# Designing a nanobody against a Prosthecobacter GreA/GreB factor

The target was a GreA/GreB family transcription elongation factor from Prosthecobacter.

Target sequence: MSKIHYYDRIRLRPLHTTESSEEDDLCIQIVYPQEADAVAGRISSEAPVGQAALHRKEGETITFNAQGQRMRMRIISIEKHGVTA

Starting nanobody, numbered sequentially along the chain: EVQLVESGGGLVQPGGSLRLSCAASGGISRSDIIGWFRQAPGKEREFVAAIITGILHTAYADSVKGRFTISADNSKNTAYLQMNSLKPEDTAVYYCAKRDKYGRMDWGQGTLVTVSS

The predicted pose of the binder on its target:
């Protein structure tokens, strides 16, 4: 299992219910801070979710704090992205 | 199917405040991204603020950081932009946009904000 690296797209599932649901999944791309574009789903590695997800593997649970709330999410899938010209 | 209706624009003096609302008729899902954009006369539309409600992630353009606050209330299907310390440079038509989990974008009609003495 490869680890999440910059430019990877990841699918995250919230763990806030007793039933997991694909409809609650978030798809984001982890990028360097200067490349962030929240509307496009490009999230800075320095954001709470980015810090928690970077270097993690599929199936792992991540926890981070956002606006005073503790968030728990599972990494459902990683789509690897290489450097392109 | 999804309609976004902005409201709350108007004329305000420099240093004043306004709160914009964006009502989403199709609702706001935790997987949605809500954004605010603005377009001044003769200029290109520019990003202002965004929120990803499922992770409470917010982002702001440098020109508005510390002055504007984006929020959302999913139970009311409404997103908000609180604009404080307004400057003449903030004069623009403000647009709400929603991006769903499939990447589909919906735009509101816009609401005019004028900051002038």
């Amino acid at each position: 299992m490869s680890k999440i690296h910059y430019y990877d797209r990841i699918r995250l599932r919230p763990l806030h219910t007793t039933e997991s649901s694909e409809e609650d999944d978030l798809c984001i791309q982890i990028v360097y801070p200067q490349e962030a574009d929240a509307v496009a789903g490009r999230i800075s590695s320095e954001a709470p979710v980015g810090q928690a997800a970077l270097h993690r593997k599929e199936g792992e649970t991540i926890t981070f704090n956002a606006q005073g709330q503790r968030m728990r999410m599972r990494i459902i899938s990683i789509e690897k992205h290489g450097v392109t010209a | 199917e999804v309609q976004l209706v902005e409201s709350g624009g108007g004329l305000v003096q420099p240093g004043g405040s306004l709160r914009l609302s964006c009502a989403a008729s199709g609702g706001i899902s935790r997987s949605d991204i809500i954004g605010w954009f603005r377009q001044a006369p003769g200029k290109e539309r520019e990003f202002v603020a965004a929120i990803i409600t499922g992770i409470l992630h917010t982002a702001y353009a440098d020109s508005v950081k510390g002055r504007f606050t984006i929020s959302a209330d999913n139970s009311k299907n409404t997103a908000y932009l609180q604009m404080n310390s307004l400057k003449p440079e903030d004069t623009a038509v403000y647009y709400c946009a929603k991006r769903d989990k499939y990447g589909r974008m919906d735009w509101g009609q816009g609401t005019l904000v004028t900051v002038s003495s």

All structures and outcomes here were computed, and none has been tested experimentally.

## CDR2 and the flanking loops

With L56N + R99S, predicted binding suffered. The binder's L56, in CDR2, had rested against target A66, Q67 and Q69. Asparagine kept the backbone hydrogen bond to Q67 and added bonds to A66 and Q69, while serine in CDR3 gave up R99's contact with target A40. The extra hydrogen bonds may not have repaid the lost packing, though either edit could have been responsible.

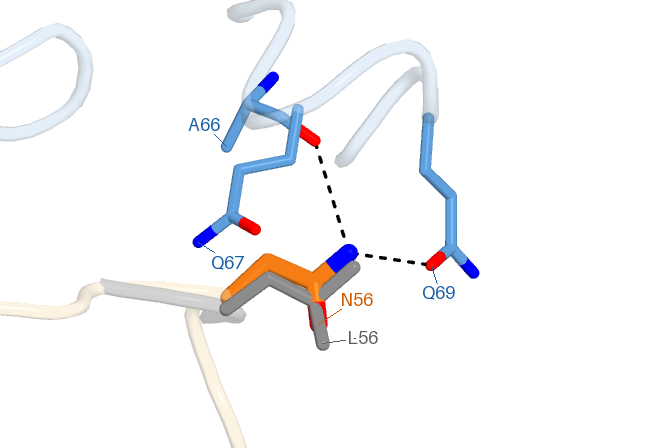
L56N beside target A66, Q67 and Q69, with the old side chain in gray, the new one in orange and the target's residues in blue. Here and below, any dashes link polar atoms that lie close in one sampled model; a bond that most other predictions lack is treated as absent in the text.

With I55D, the binder was predicted to bind far less tightly, and no reliable pose emerged. Its I55 had sat among target L26, V49, F64 and M73, all hydrophobic. A charged aspartate would probably have had to shed its water there and gain little in return.

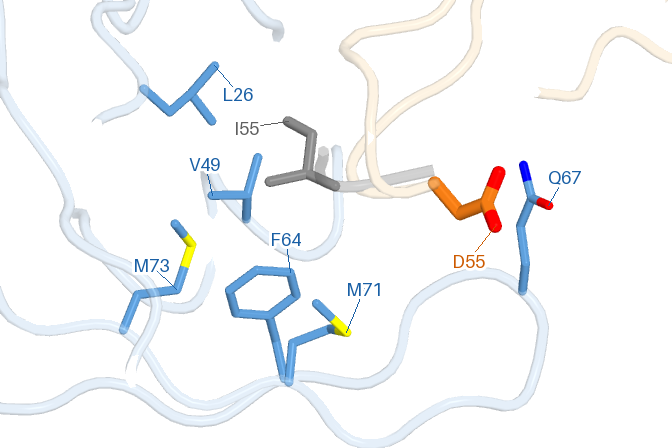
I55D with target L26, V49, F64, Q67, M71 and M73.

After R30N + R99L, the complex was expected to form much less readily. Binder position 30, in CDR1, only grazed the target before and after. Leucine at 99 kept the contact with target A40, but the binder's K101 lost its hydrogen bond to the backbone of target E22. Removing two arginines may also have weakened attraction to the target's acidic E22 to D25 stretch.

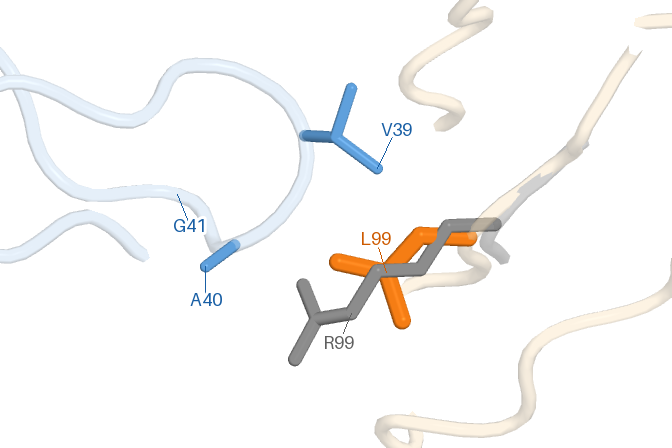
R99L with target V39, A40 and G41.

Modelling I52K + A59K suggested much poorer binding. In CDR2, K59 formed a salt bridge with target D37, but K52 lost isoleucine's packing against target L26 and I43. The binder's framework residues F37 and F47 also came away from target V39, and its I55 left L26. One salt bridge apparently could not offset so much disturbed hydrophobic contact.

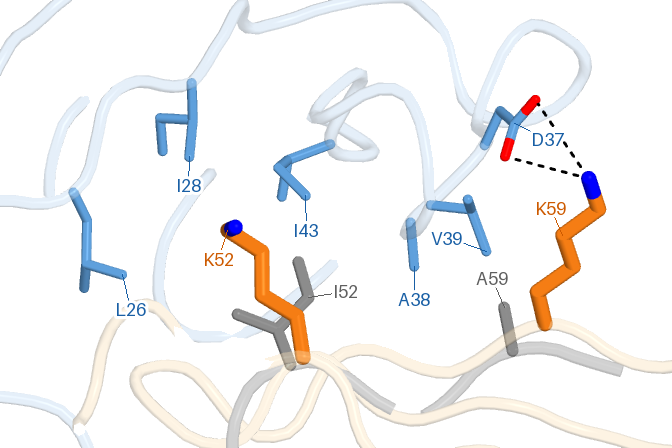
I52K + A59K with target L26, I28, D37, A38, V39 and I43.

H57P appeared to compromise predicted binding severely, leaving the binder's placement uncertain. Its H57 had leaned on target I43. Proline restricts the backbone and lacks an amide hydrogen, so it may have distorted CDR2 as well as removing that contact.

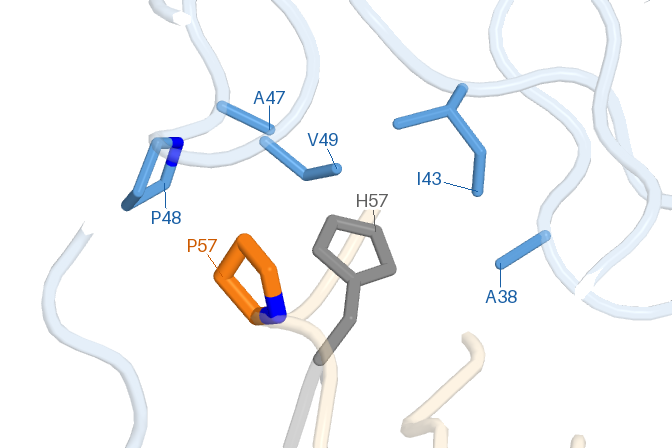
H57P with target A38, I43, A47, P48 and V49.

In the presence of I52W + A59Y, computed binding was greatly diminished, again without a dependable pose. The binder's I52 had fitted against target L26 and I43, and its A59 had just reached target A38. Two large aromatic side chains may have been more than that space could hold.

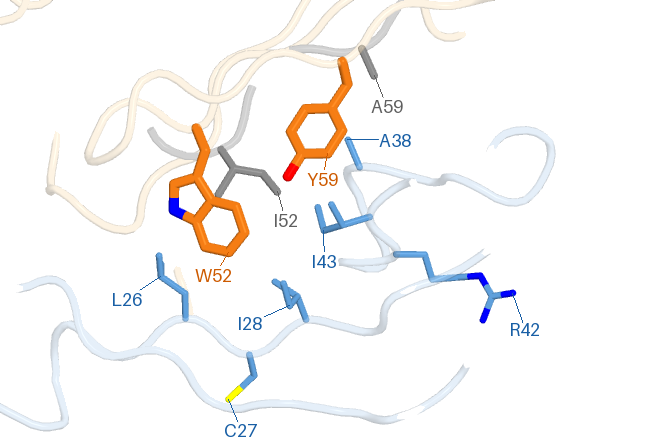
I52W + A59Y with target L26, C27, I28, A38, R42 and I43.

With G54D + M105F, predicted binding declined. In CDR3, F105 met target V39 as methionine had, and the binder's R99 gained a hydrogen bond to the V39 backbone. In CDR2, D54 brushed several target residues without settling against any. They included hydrophobic L26 and acidic D24, plausibly poor company for a carboxylate, although the edits were not tested separately.

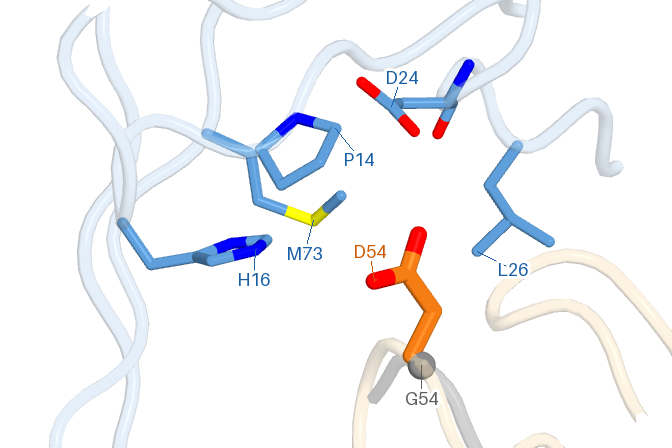
G54D with target P14, H16, D24, L26 and M73.

## Around target V39 and Q67

With G35A, the binder was predicted to bind more tightly, and this became the working design. Both glycine and alanine at this CDR1 position made only slight contact with target V39, so the contacts did not explain the gain. The added methyl group may have steadied the binder's backbone.

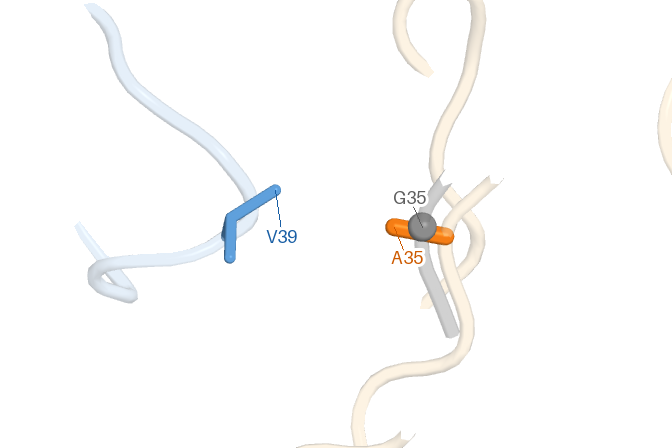
G35A with target V39.

After I55K + T58D, the complex was expected to form less readily than with the working design. The binder's K55 touched target M71 instead of the L26, V49, F64 and M73 cluster, and its L56 shifted from target Q67 and Q69 toward L26 and I28. Position 58 stayed at the fringe of target Q67. A charge at 55 again seemed the likelier problem.

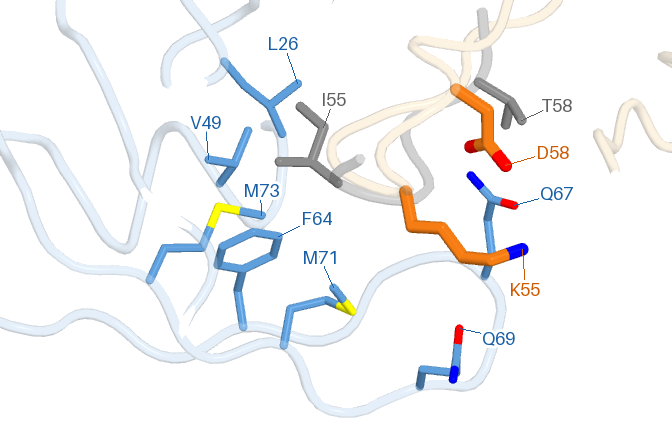
I55K + T58D with target L26, V49, F64, Q67, Q69, M71 and M73.

Modelling R30S + A35G suggested poorer binding. Binder position 30 remained at the edge of the interface near target D24, and position 35 still only skimmed target V39. Because A35G undid the earlier gain, the decline said little about serine at 30.

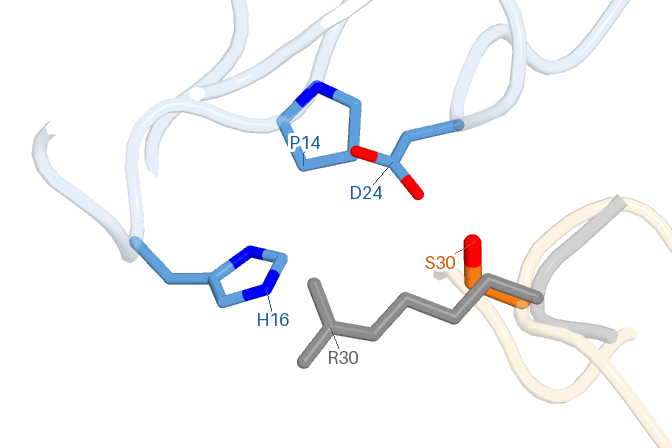
R30S with target P14, H16 and D24.

A35L + L56W appeared to weaken predicted binding sharply. The binder's L35 now pressed against target V39, but its I33 lost contact with that residue. W56 kept leucine's contacts with target Q67, Q69 and M71 and added A66. The larger side chains touched more, yet one or both may have crowded the interface.

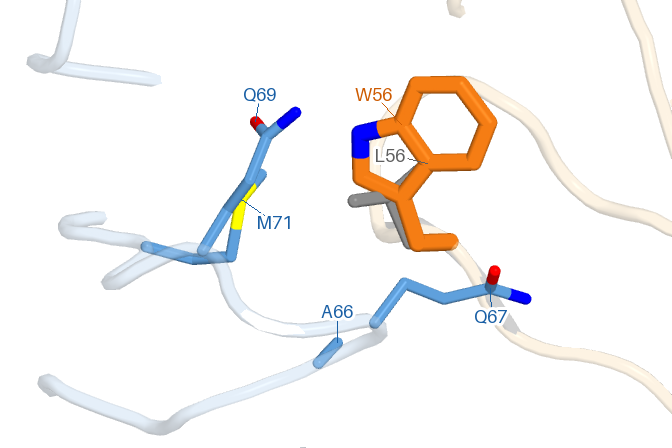
L56W with target A66, Q67, Q69 and M71.

In the presence of G54A + T58L, computed binding was enhanced, and both edits joined the working design. Two marginal CDR2 positions now made close contact, A54 with target L26 and L58 with target Q67. Modest additions of nonpolar surface seemed to suit these spots, though neither edit could be credited alone.

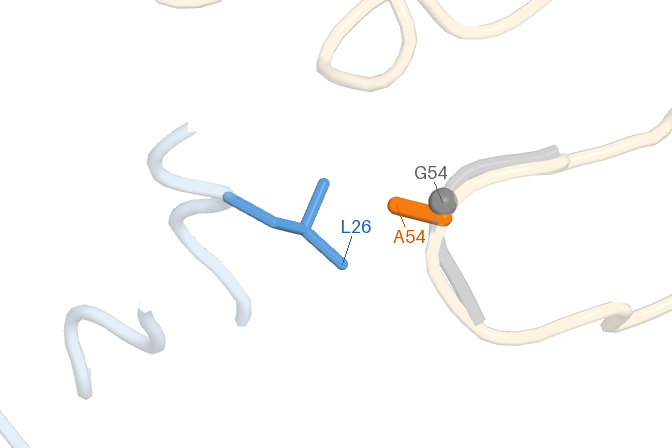
G54A with target L26.

## Target L26 and its surroundings

With I55V, predicted binding suffered. Valine still reached target L26, V49, F64 and M73, while the binder's R30 lost a hydrogen bond to target H16. Being one carbon shorter, valine probably filled the hydrophobic site less completely.

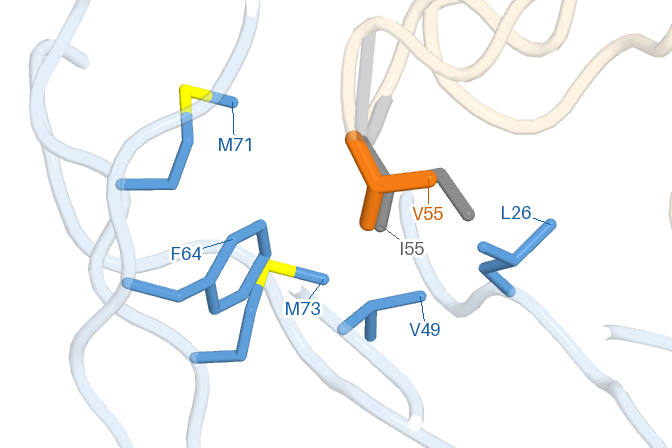
I55V with target L26, V49, F64, M71 and M73.

With R30I + S31G, the binder was predicted to bind more tightly, and the pair was carried forward. In the working design, R30 had made a hydrogen bond to target H16 and a salt bridge with target D24. Isoleucine traded these for packing against target P14 and D24, while G31 stayed peripheral.

Elsewhere, the binder's S29 gained a hydrogen bond to the backbone of target E23, and its A35 closed on target V39. Its L58 left target Q67, and its K101 came near the like-charged target R11. Glycine's flexibility may have let CDR1 settle more closely, but the two edits' contributions could not be separated.

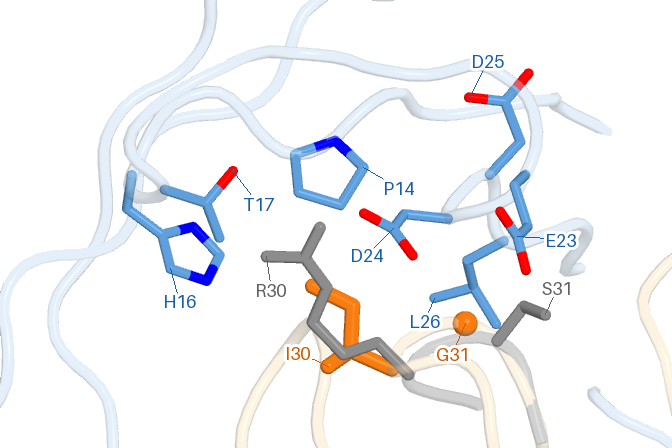
R30I + S31G with target P14, H16, T17, E23, D24, D25 and L26.

After I52F, the complex was expected to form far less readily. Phenylalanine kept the contact with target L26 and added target I28. However, the binder's I55 lost L26, its S29 lost the bond to target E23, and its K101 left target D25. The ring seemed to have pushed all three loops out of position.

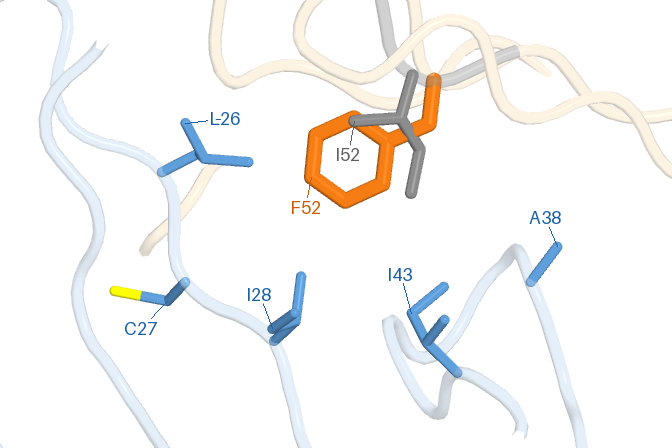
I52F with target L26, C27, I28, A38 and I43.

Modelling H57Y suggested essentially unchanged binding, so the working design kept histidine. Tyrosine retained the contact with target I43 and also reached target A38 and A47. There appeared to be room for a larger ring here, but no clear reward.

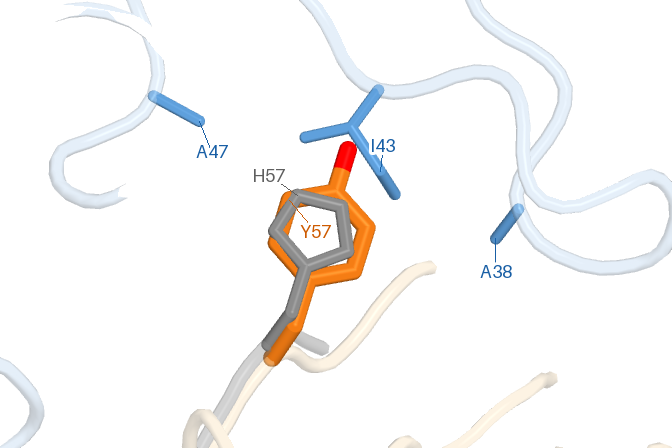
H57Y with target A38, I43 and A47.

G31D + L56D appeared to compromise predicted binding badly. The binder's D56 hydrogen-bonded to the backbone of target Q67 but lost leucine's contacts with target Q69 and M71. D31 lay against target L26, while the binder's I30 left target P14 and D24 and its S29 lost the bond to target E23. Both the lost packing and the new negative charge near the target's acidic stretch could have contributed.

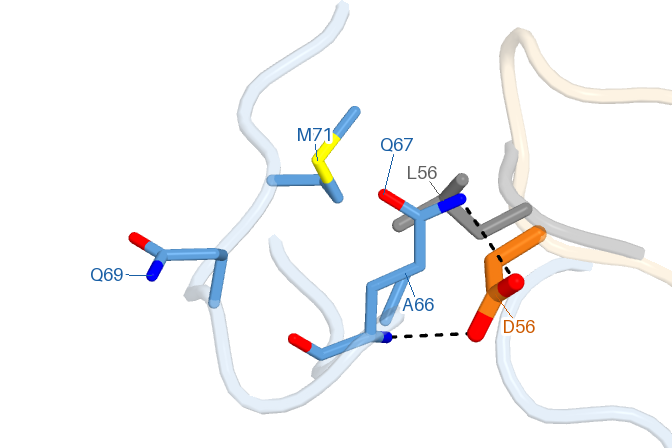
L56D with target A66, Q67, Q69 and M71.

## The whole interface

The best design carried R30I + S31G + G35A + G54A + T58L. It was predicted to bind far better than the starting nanobody, with a confidently modelled interface.

Final sequence: EVQLVESGGGLVQPGGSLRLSCAASGGISIGDIIAWFRQAPGKEREFVAAIITAILHLAYADSVKGRFTISADNSKNTAYLQMNSLKPEDTAVYYCAKRDKYGRMDWGQGTLVTVSS

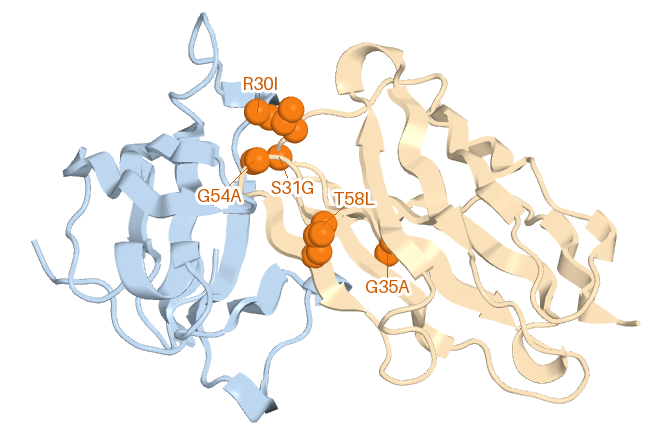
The final complex, with the target in pale blue, the binder in pale orange and side chains that differ from the start as orange spheres.

The predictions favored a closely fitted, largely hydrophobic CDR2. They preferred isoleucine at binder position 55, against target L26, V49, F64 and M73, and at 52, beside target L26. Leucine suited 56, along target A66, Q67, Q69 and M71, and either histidine or tyrosine suited 57, against target I43. A54 and L58 were favored as a pair, although L58's contact did not persist.

Target V39 formed a second anchor, surrounded by the binder's I33, F37, F47 and a small alanine at 35. Near the target's acidic stretch, the predictions favored binder I30 together with G31, with S29 and K101 hydrogen-bonding to the target backbone. The binder's R99 rested on target A40, and both designs that replaced it fared worse, though each carried another edit.

The predictions argued against charge or a shorter side chain at binder position 55, aromatic bulk at 52 and proline at 57. Less certainly, since these came in pairs, they disfavored lysine at 52, aspartate at 31 or 54, leucine at 35, and polar or oversized residues at 56. Extra contacts were no guarantee of better predicted binding, especially when they displaced existing ones.